The target is a DUF4105 domain-containing protein from the Citrobacter freundii complex.

Target sequence: MQSIDPFGLDTLILSGRPTDGNPLGHSAMAFTGKGVYSYATSTKRGGDVITYLTDQARRRDTTAYTIKTTPEQEKEMINYINKNYKADASDYGYITHNCATMVIDAMDQAGVARDTINTILIPKDYGGDVMPGMPSFLPSTVSMIAGMSSSASSEFLPKNGAIPTNFTNFNHE

Starting minibinder sequence: QSAKRQARFFIIRKALGFKSKDARKQLLDVAKELKNATEEQLDEIFKRFLDLYPKLRKEEDEERRRQ

Here is the predicted structure of the unmutated complex.
């Protein structure tokens, strides 16, 4: 009956639509009991998910994708982010090191949705031809990976809409 | 290399969504800069696009409201 991990957790991939001032959109993550991780924004790491989503809803629609993860995978993702993405975003790069690359890199490091990441992202030499793949620096690529990885666990959060209270499960205890 | 081509393609797609010939030209010029850019130049050039696009989008939207 048990197939993988009796202590399975959820990881959110939070996909904010482009705005007039940001043609890329924004990608962030949240982890069960560990808060939100949004690189290069005013939201502190591990911050309140309801506060983050409410602030986003003032400007844009957000789609929340839920992916099943283990405690070890979530620890690996958080550790990777803390090691490789400075909290003050002083290491920010528009193509090389941004909100979208953070999400994809953390997932890949922890083995979360890795087959989907490989299918969508990586330009590979398939018999002498290199297919370019989707750009890893775009939030829309993050959304595609998350959407293809979550079987039925997505929720649309419209601009100016109320944030469901079930998201408090991702806040710190 | 692949990131350079993909960034260039993204800018071209955005440029082609403008009616204004001047706006299109400005964005396509940024995409052209990426063609010969070194790895170290990619973020700076893409930042120019990110700074430019909202201004051009606002001007385009204002022009449409006047019509």
């Amino acid at each position: 009956m048990q197939s993988i991990d009796p202590f399975g957790l959820d990881t959110l991939i939070l996909s904010g639509r482009p705005t007039d001032g940001n043609p890329l959109g924004h990608s962030a993550m949240a982890f069960t009991g560990k808060g939100v991780y949004s690189y290069a924004t005013s939201t502190k790491r591990g911050g309140d998910v309801i506060t983050y989503l409410t602030d986003q809803a003032r400007r844009r629609d957000t789609t929340a994708y839920t992916i099943k993860t283990t405690p070890e995978q979530e620890k690996e993702m958080i550790n990777y982010i803390n090691k490789n993405y400075k909290a003050d975003a002083s290491d920010y790069g528009y193509i090389t090191h941004n909100c979208a690359t953070m999400v994809i890199d953390a997932m890949d490091q922890a083995g979360v949705a890795r087959d989907t990441i490989n299918t969508i992202l990586i330009p590979k030499d398939y018999g002498g031809d290199v297919m370019p793949g989707m750009p890893s620096f775009l939030p829309s690529t993050v959304s595609m990976i998350a959407g293809m990885s979550s079987s039925a666990s997505s929720e649309f959060l419209p601009k100016n809409g109320a944030i469901p209270t079930n998201f408090t499960n991702f806040n710190h205890e | 290399q692949s990131a350079k081509r993909q960034a260039r393609f993204f800018i071209i797609r955005k440029a082609l969504g403008f009616k204004s010939k001047d706006a299109r030209k400005q964005l396509l010029d940024v995409a052209k800069e990426l063609k010969n850019a070194t790895e170290e130049q990619l973020d700076e050039i893409f930042k120019r696009f990110l700074d430019l696009y909202p201004k051009l989008r606002k001007e385009e939207d204002e022009e449409r409201r006047r019509q």

None of these binders has been made or assayed; all structures and binding effects are predictions.

## Variant 1: position 47

K47->R alters a binder lysine in helix 3 that rests against target Y94. Following this mutation, predicted binding is essentially unchanged, and the starting design remains the baseline. The arginine cannot be placed reliably, but it preserves a long, positive side chain, which may suffice.

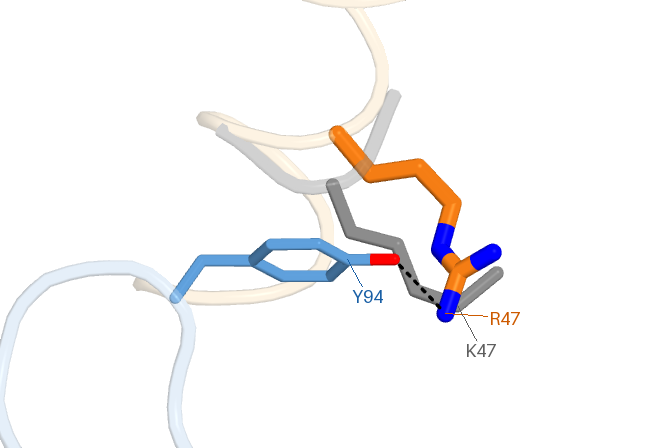
K47->R beside target Y94, with the old side chain gray, the new one orange and the target blue. Here and below, any dashes link polar atoms that lie close in one sampled model; some don't hold up in repeat predictions, and the text doesn't count them.

## Variant 2: positions 10, 46, 47

F10->Y, in helix 1, changes a ring touching target L24 and L138. F46->K replaces one against target L24, I95 and F137, and K47->H alters the neighbour of target Y94. Under this variant, interaction is predicted to be disfavoured. No dependable structure emerges, though burying lysine among hydrophobic residues is a plausible cost.

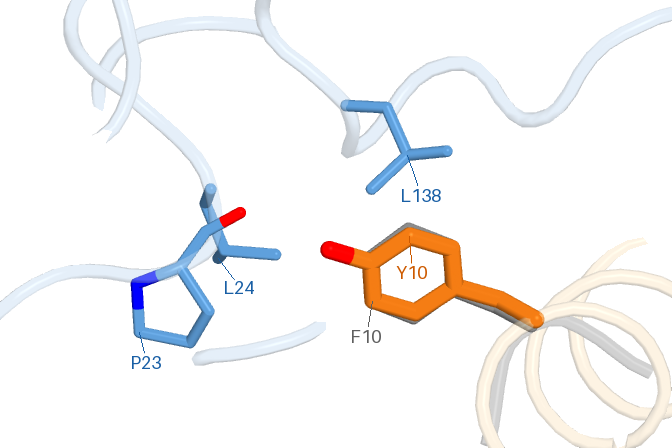
F10->Y, overlaid on the baseline pose, with target P23, L24 and L138.

## Variant 3: positions 6, 43, 47

Q6->L and D43->Q accompany K47->E. Binder Q6 touches target P135 and hydrogen-bonds to the G133 backbone, while binder D43 bonds to the target backbone at Y94, I95 and T96. The variant's predicted binding underperforms the baseline. Its geometry is uncertain; disturbed backbone bonds may contribute.

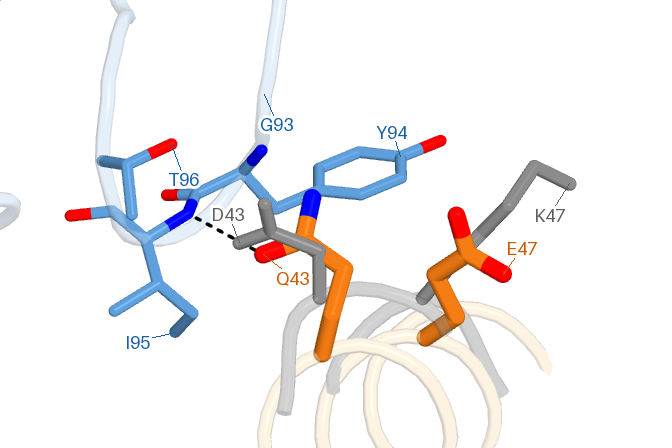
D43->Q and K47->E with target G93, Y94, I95 and T96.

## Variant 4: position 61

D61->K reverses a negative charge in helix 3 that lies near target D20. Predicted affinity after the mutation: greatly improved. K61 forms a salt bridge with D20, binder R57 gains another, and binder Y53 settles against the same aspartate. Turning repulsion into attraction probably explains the gain, and this variant becomes the baseline.

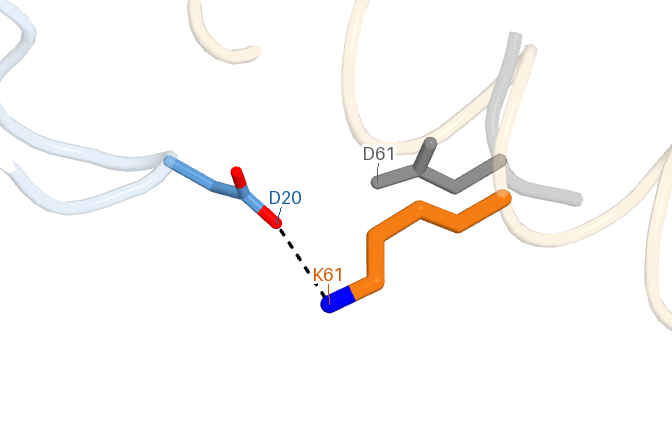
D61->K with target D20.

## Variant 5: position 10

Through F10->Y alone, the ring against target L24 and L138 acquires a hydroxyl, and predicted affinity falls sharply. Y10 keeps both partners. Despite new contacts elsewhere, binder F46 loses target L24, and binder F49 and L50 lose target P23. In this background, the hydroxyl may unsettle the packing of helix 3.

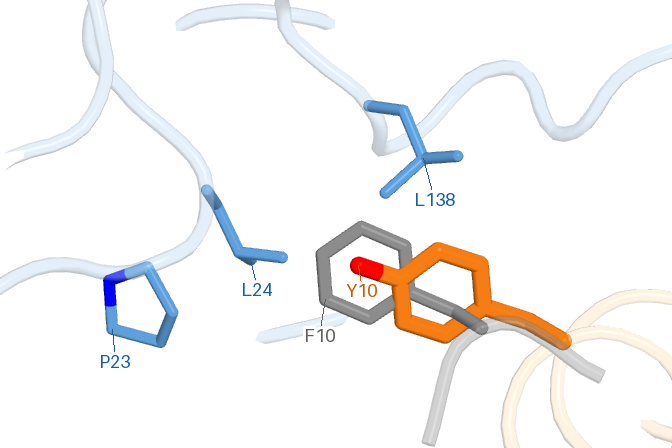
F10->Y with target P23, L24 and L138.

## Variant 6: positions 6, 43, 49

Q6->E and D43->W change the binder's backbone-bonding residues, and F49->M replaces a ring on target P23. After these mutations, the binder is expected to bind far more loosely. The pose is unresolved, but bulky tryptophan seems ill suited to replace a small hydrogen-bond acceptor.

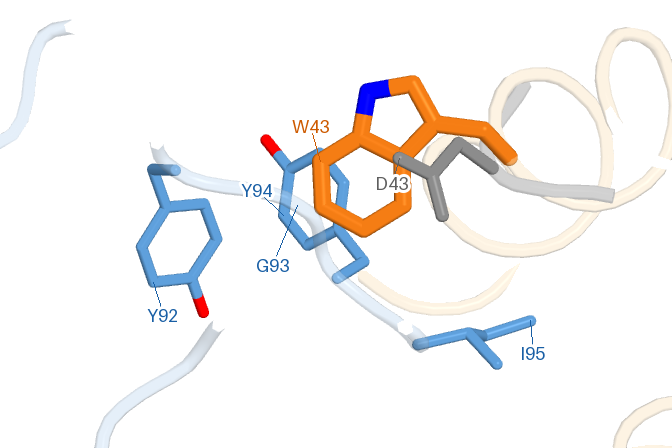
D43->W, overlaid on the baseline pose, with target Y92, G93, Y94 and I95.

## Variant 7: positions 6, 7, 46, 49

Q6->I, A7->I, F46->L and F49->W alter residues that touch target G133, F137, I95 and P23, respectively. Following these mutations, modelled binding is severely impaired. I7 and W49 keep their partners, but I6 lies on target P132 and P135 without a hydrogen bond. L46 exchanges target L24, I95 and F137 for Y94, suggesting that leucine underfills the ring's space.

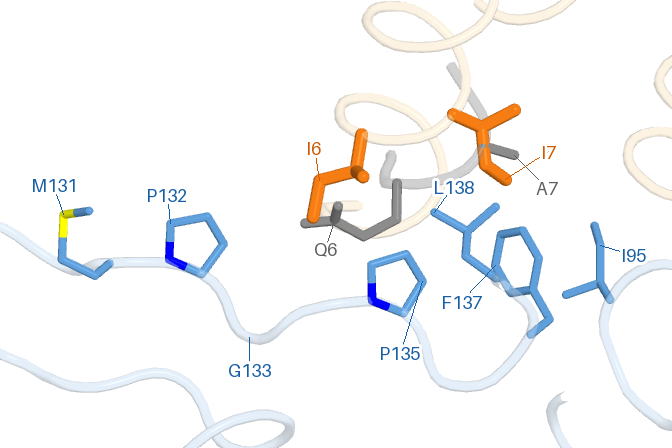
Q6->I and A7->I with target residues including P132, G133, P135 and F137.

## Variant 8: positions 6, 10, 50, 57

Q6->E and F10->M come with L50->W, which enlarges a residue on target P23, L24 and Y94, and R57->K, at a salt bridge to target D20. Under this variant, predicted interaction is strongly disfavoured. W50 additionally reaches target N22, but E6 loses the bond to target G133, M10 loses target L138, and K57 only grazes D20. These losses may share the blame.

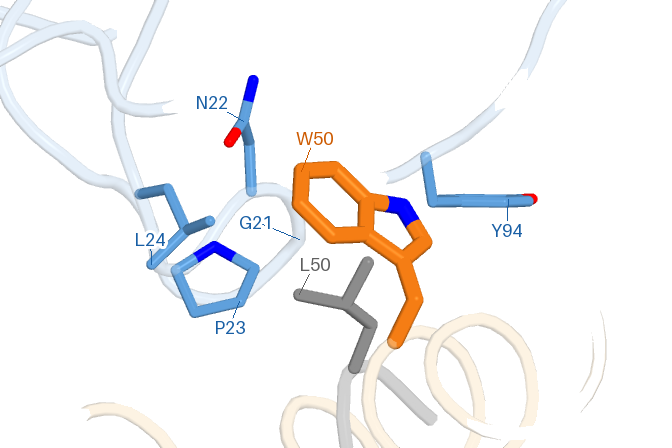
L50->W with target G21, N22, P23, L24 and Y94.

## Variant 9: positions 1, 10, 54

Q1->M changes the unengaged N-terminus, F10->Y the ring on target L24 and L138, and P54->I a helix 3 proline on target G21. The variant's computed binding outperforms the baseline, and all three mutations carry forward.

M1 reaches target P132, I54 spans target G21 and P23, and Y10 retains its partners. Since F10->Y alone is unfavourable, the other mutations probably compensate, through added hydrophobic contact or a more regular helix without proline.

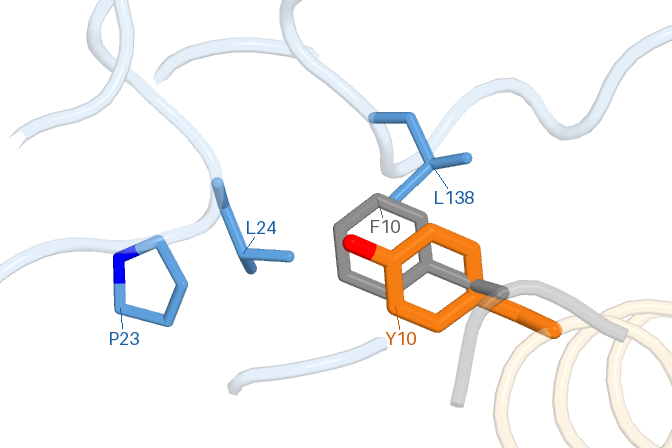
F10->Y in this combination, with target P23, L24 and L138.

## Variant 10: position 6

Q6->V removes the amide that bonds to the target G133 backbone. Predicted affinity after the mutation: reduced. Valine touches target P132 and P135, but this nonpolar contact apparently cannot replace glutamine's reach and hydrogen bonding.

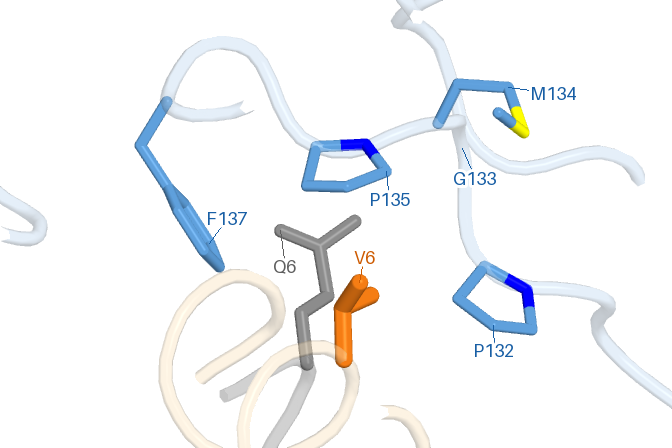
Q6->V with target P132, G133, M134, P135 and F137.

## Variant 11: positions 43, 47, 61

Through D43->Y, K47->F and K61->W, aromatic rings replace the binder's charged contacts with the target's Y94 loop and D20, and predicted affinity falls steeply. No trustworthy pose results. Tryptophan cannot form a salt bridge, however, and tyrosine is unlikely to reproduce aspartate's backbone bonds.

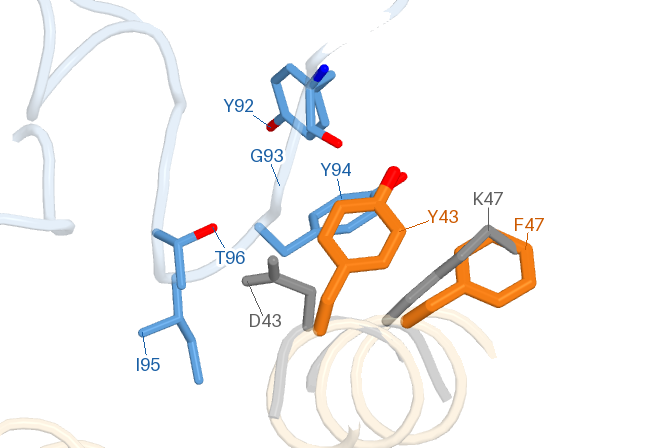
D43->Y and K47->F, overlaid on the baseline pose, with target Y92 through T96.

## Variant 12: positions 42, 47, 61

L42->N changes a residue grazing target I95, K47->M the neighbour of target Y94, and K61->P the partner of target D20. After these mutations, the binder is predicted to hold much more loosely. N42 and M47 still meet their partners, but the K61 salt bridge disappears, as do the Q6 backbone bond and some from D43. Proline may also distort helix 3.

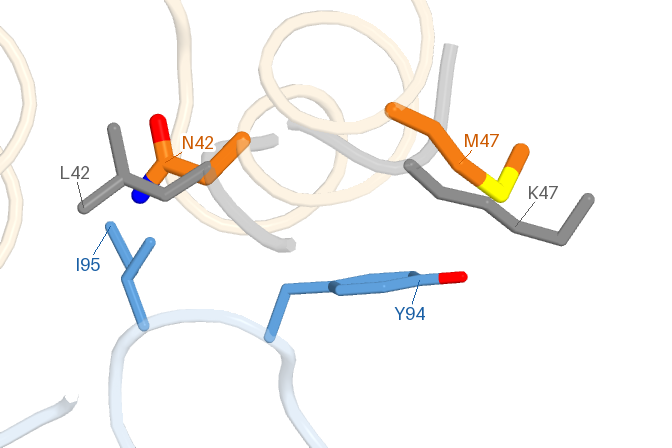
K47->M and L42->N with target Y94 and I95.

## Variant 13: positions 46, 47, 53

F46->M replaces the ring on target Y94, I95 and F137, alongside K47->E at target Y94 and Y53->W at target P23. Following these mutations, predicted binding is impaired. E47 retains its contact and W53 adds target D20, but M46 loses target F137, again suggesting that phenylalanine fills this space better.

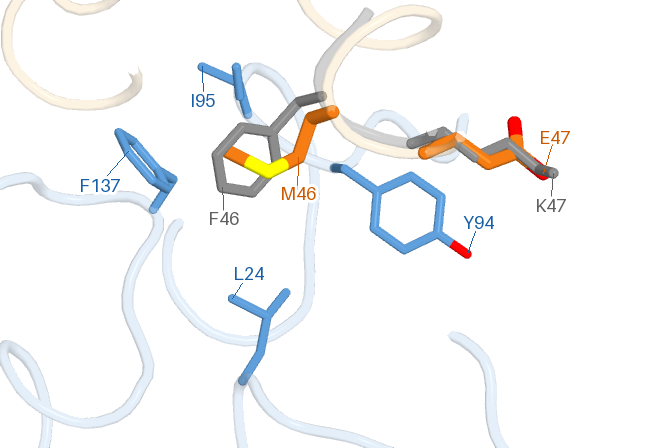
F46->M and K47->E with target L24, Y94, I95 and F137.

## Variant 14: positions 3, 6, 50

A3->N alters a residue just brushing target I95 and F137, Q6->N shortens the partner of target G133, and L50->F enlarges that of target L24 and Y94. Under this variant, modelled interaction is disfavoured. F50 adds target N22 and P23, but N6 loses the backbone bond and N3 sets a polar group against I95; either could offset the extra packing.

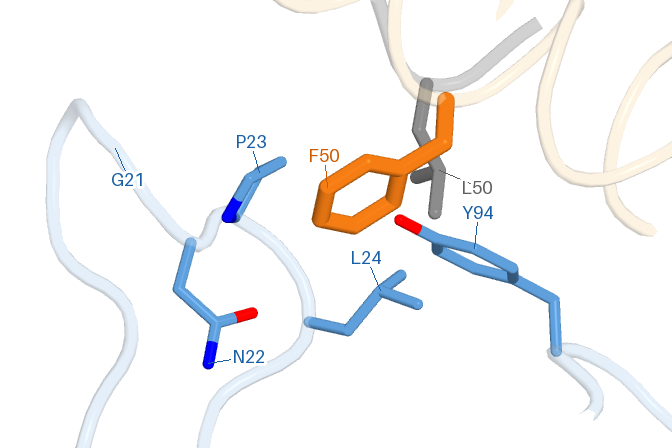
L50->F with target G21, N22, P23, L24 and Y94.

## Variant 15: positions 7, 10, 47

A7->M adds bulk against target F137, Y10->L removes the ring on target L24 and L138, and K47->E reverses the charge beside target Y94. The variant's predicted binding falls far short of the baseline. Without a reliable structure, crowding at position 7 and underfilling at position 10 remain conjectures.

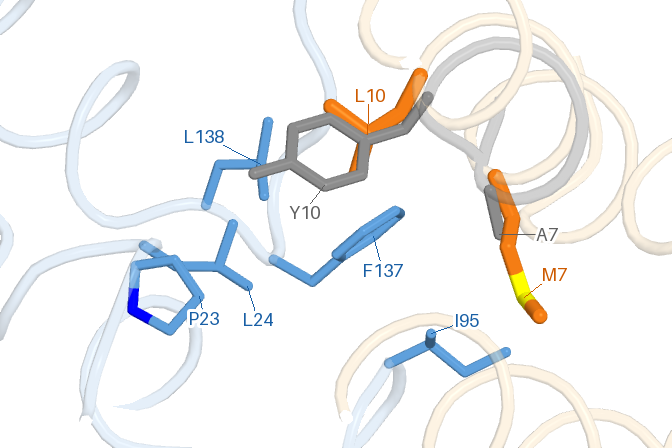
Y10->L and A7->M with target P23, L24, I95, F137 and L138.

## Variant 16: positions 3, 36, 42, 57

A3->V and L42->A change residues on the fringe of target I95, N36->R an unengaged helix 2 site, and R57->K a partner of target D20. Predicted affinity after these mutations: improved, making this the baseline.

V3 now nestles against target I95 and F137, whereas A42 stays marginal and R36 and K57 make no lasting contact. Valine's hydrophobic fit is the likeliest benefit, though it is not isolated. The gain comes despite losing the R57 salt bridge and the hydrogen bonds to target G133 and T96.

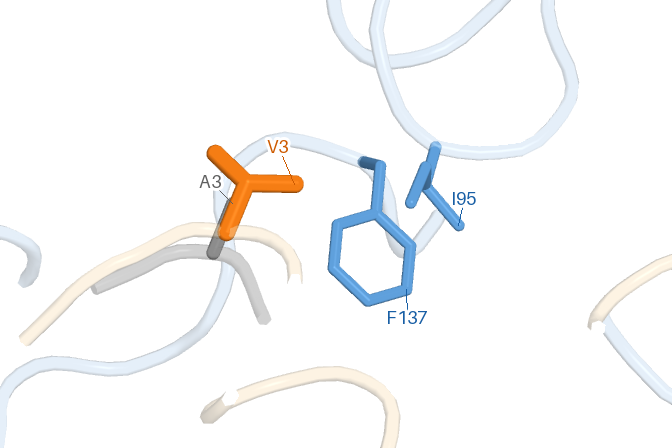
A3->V with target I95 and F137.

## Variant 17: position 7

Through A7->Y, a large ring replaces the methyl group against target I95 and F137, and computed affinity falls sharply. The new arrangement is uncertain, but tyrosine probably cannot fit where helix 1 approaches the target so closely.

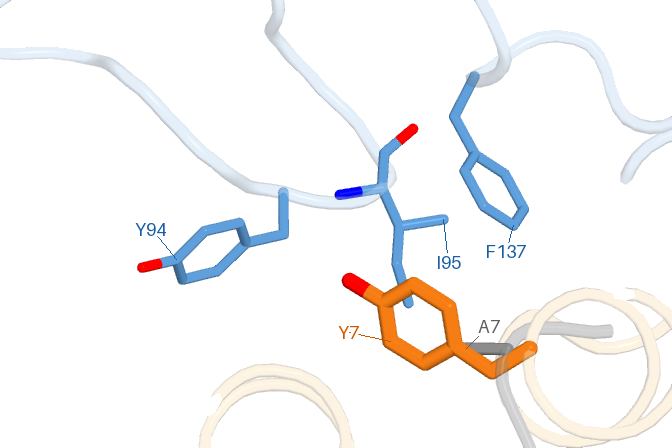
A7->Y with target Y94, I95 and F137.

## Variant 18: positions 5, 37, 63

R5->D, A37->S and E63->A change unengaged sites in helix 1, a loop and helix 3. Afterwards, the binder is expected to bind about as before, and the baseline stands. The new residues also lack persistent target contacts, which probably explains the tolerance.

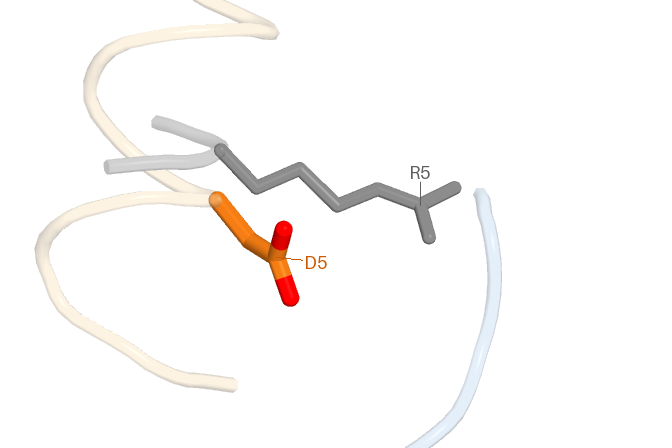
R5->D, with no target residue near enough to draw.

## Variant 19: position 48

R48->K exchanges basic residues at a helix 3 site with no stable target contact. Following the mutation, predicted binding is about the same, so it is not retained. Lysine keeps the charge and likewise leaves the target unengaged.

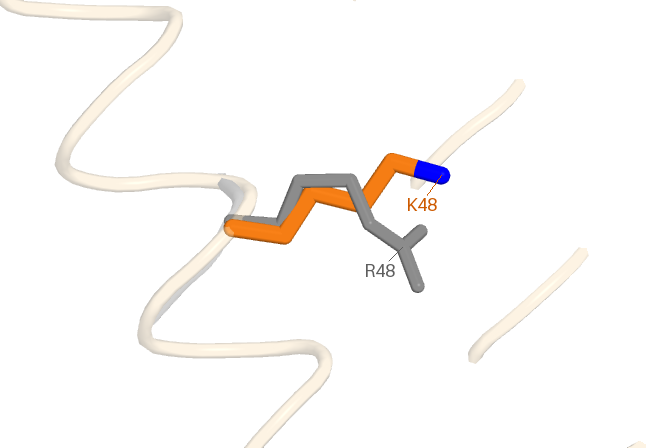
R48->K, with no target residue within drawing range.

## What the target favours

The best design carries Q1->M, A3->V, F10->Y, N36->R, L42->A, P54->I, R57->K and D61->K, and is predicted to bind far better than the start, through a confidently modelled interface.

Final sequence: MSVKRQARFYIIRKALGFKSKDARKQLLDVAKELKRATEEQADEIFKRFLDLYIKLKKEEKEERRRQ

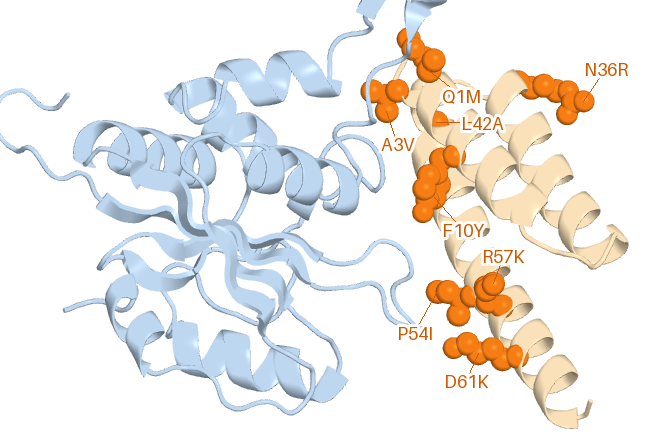
The final complex, with the target pale blue, the binder pale orange and mutated side chains as orange spheres.

The predictions favour helices that lay fitted hydrophobic side chains against the target's loops, supported by polar anchors. The clearest preference is a positive charge at binder position 61, opposite target D20. Aspartate at 43 suits the backbone of target Y94 and I95. Glutamine at 6, beside target P135, is preferred to valine, although its hydrogen bond is absent from the final model.

Against target I95 and F137, the favoured binder set is valine at 3, small alanine at 7 and phenylalanine at 46. An aromatic ring at 10 covers target L24 and L138, with tyrosine succeeding only in combination. Binder L50 and a long basic residue at 47 meet target Y94, binder Y53 and I54 cover target P23, and binder M1 reaches target P132.

The predictions discourage negative charge facing target D20 and bulk at binder position 7. Less directly, since the evidence comes from combined mutations, they also discourage replacing binder D43 or F46, enlarging L50, or putting proline at 61.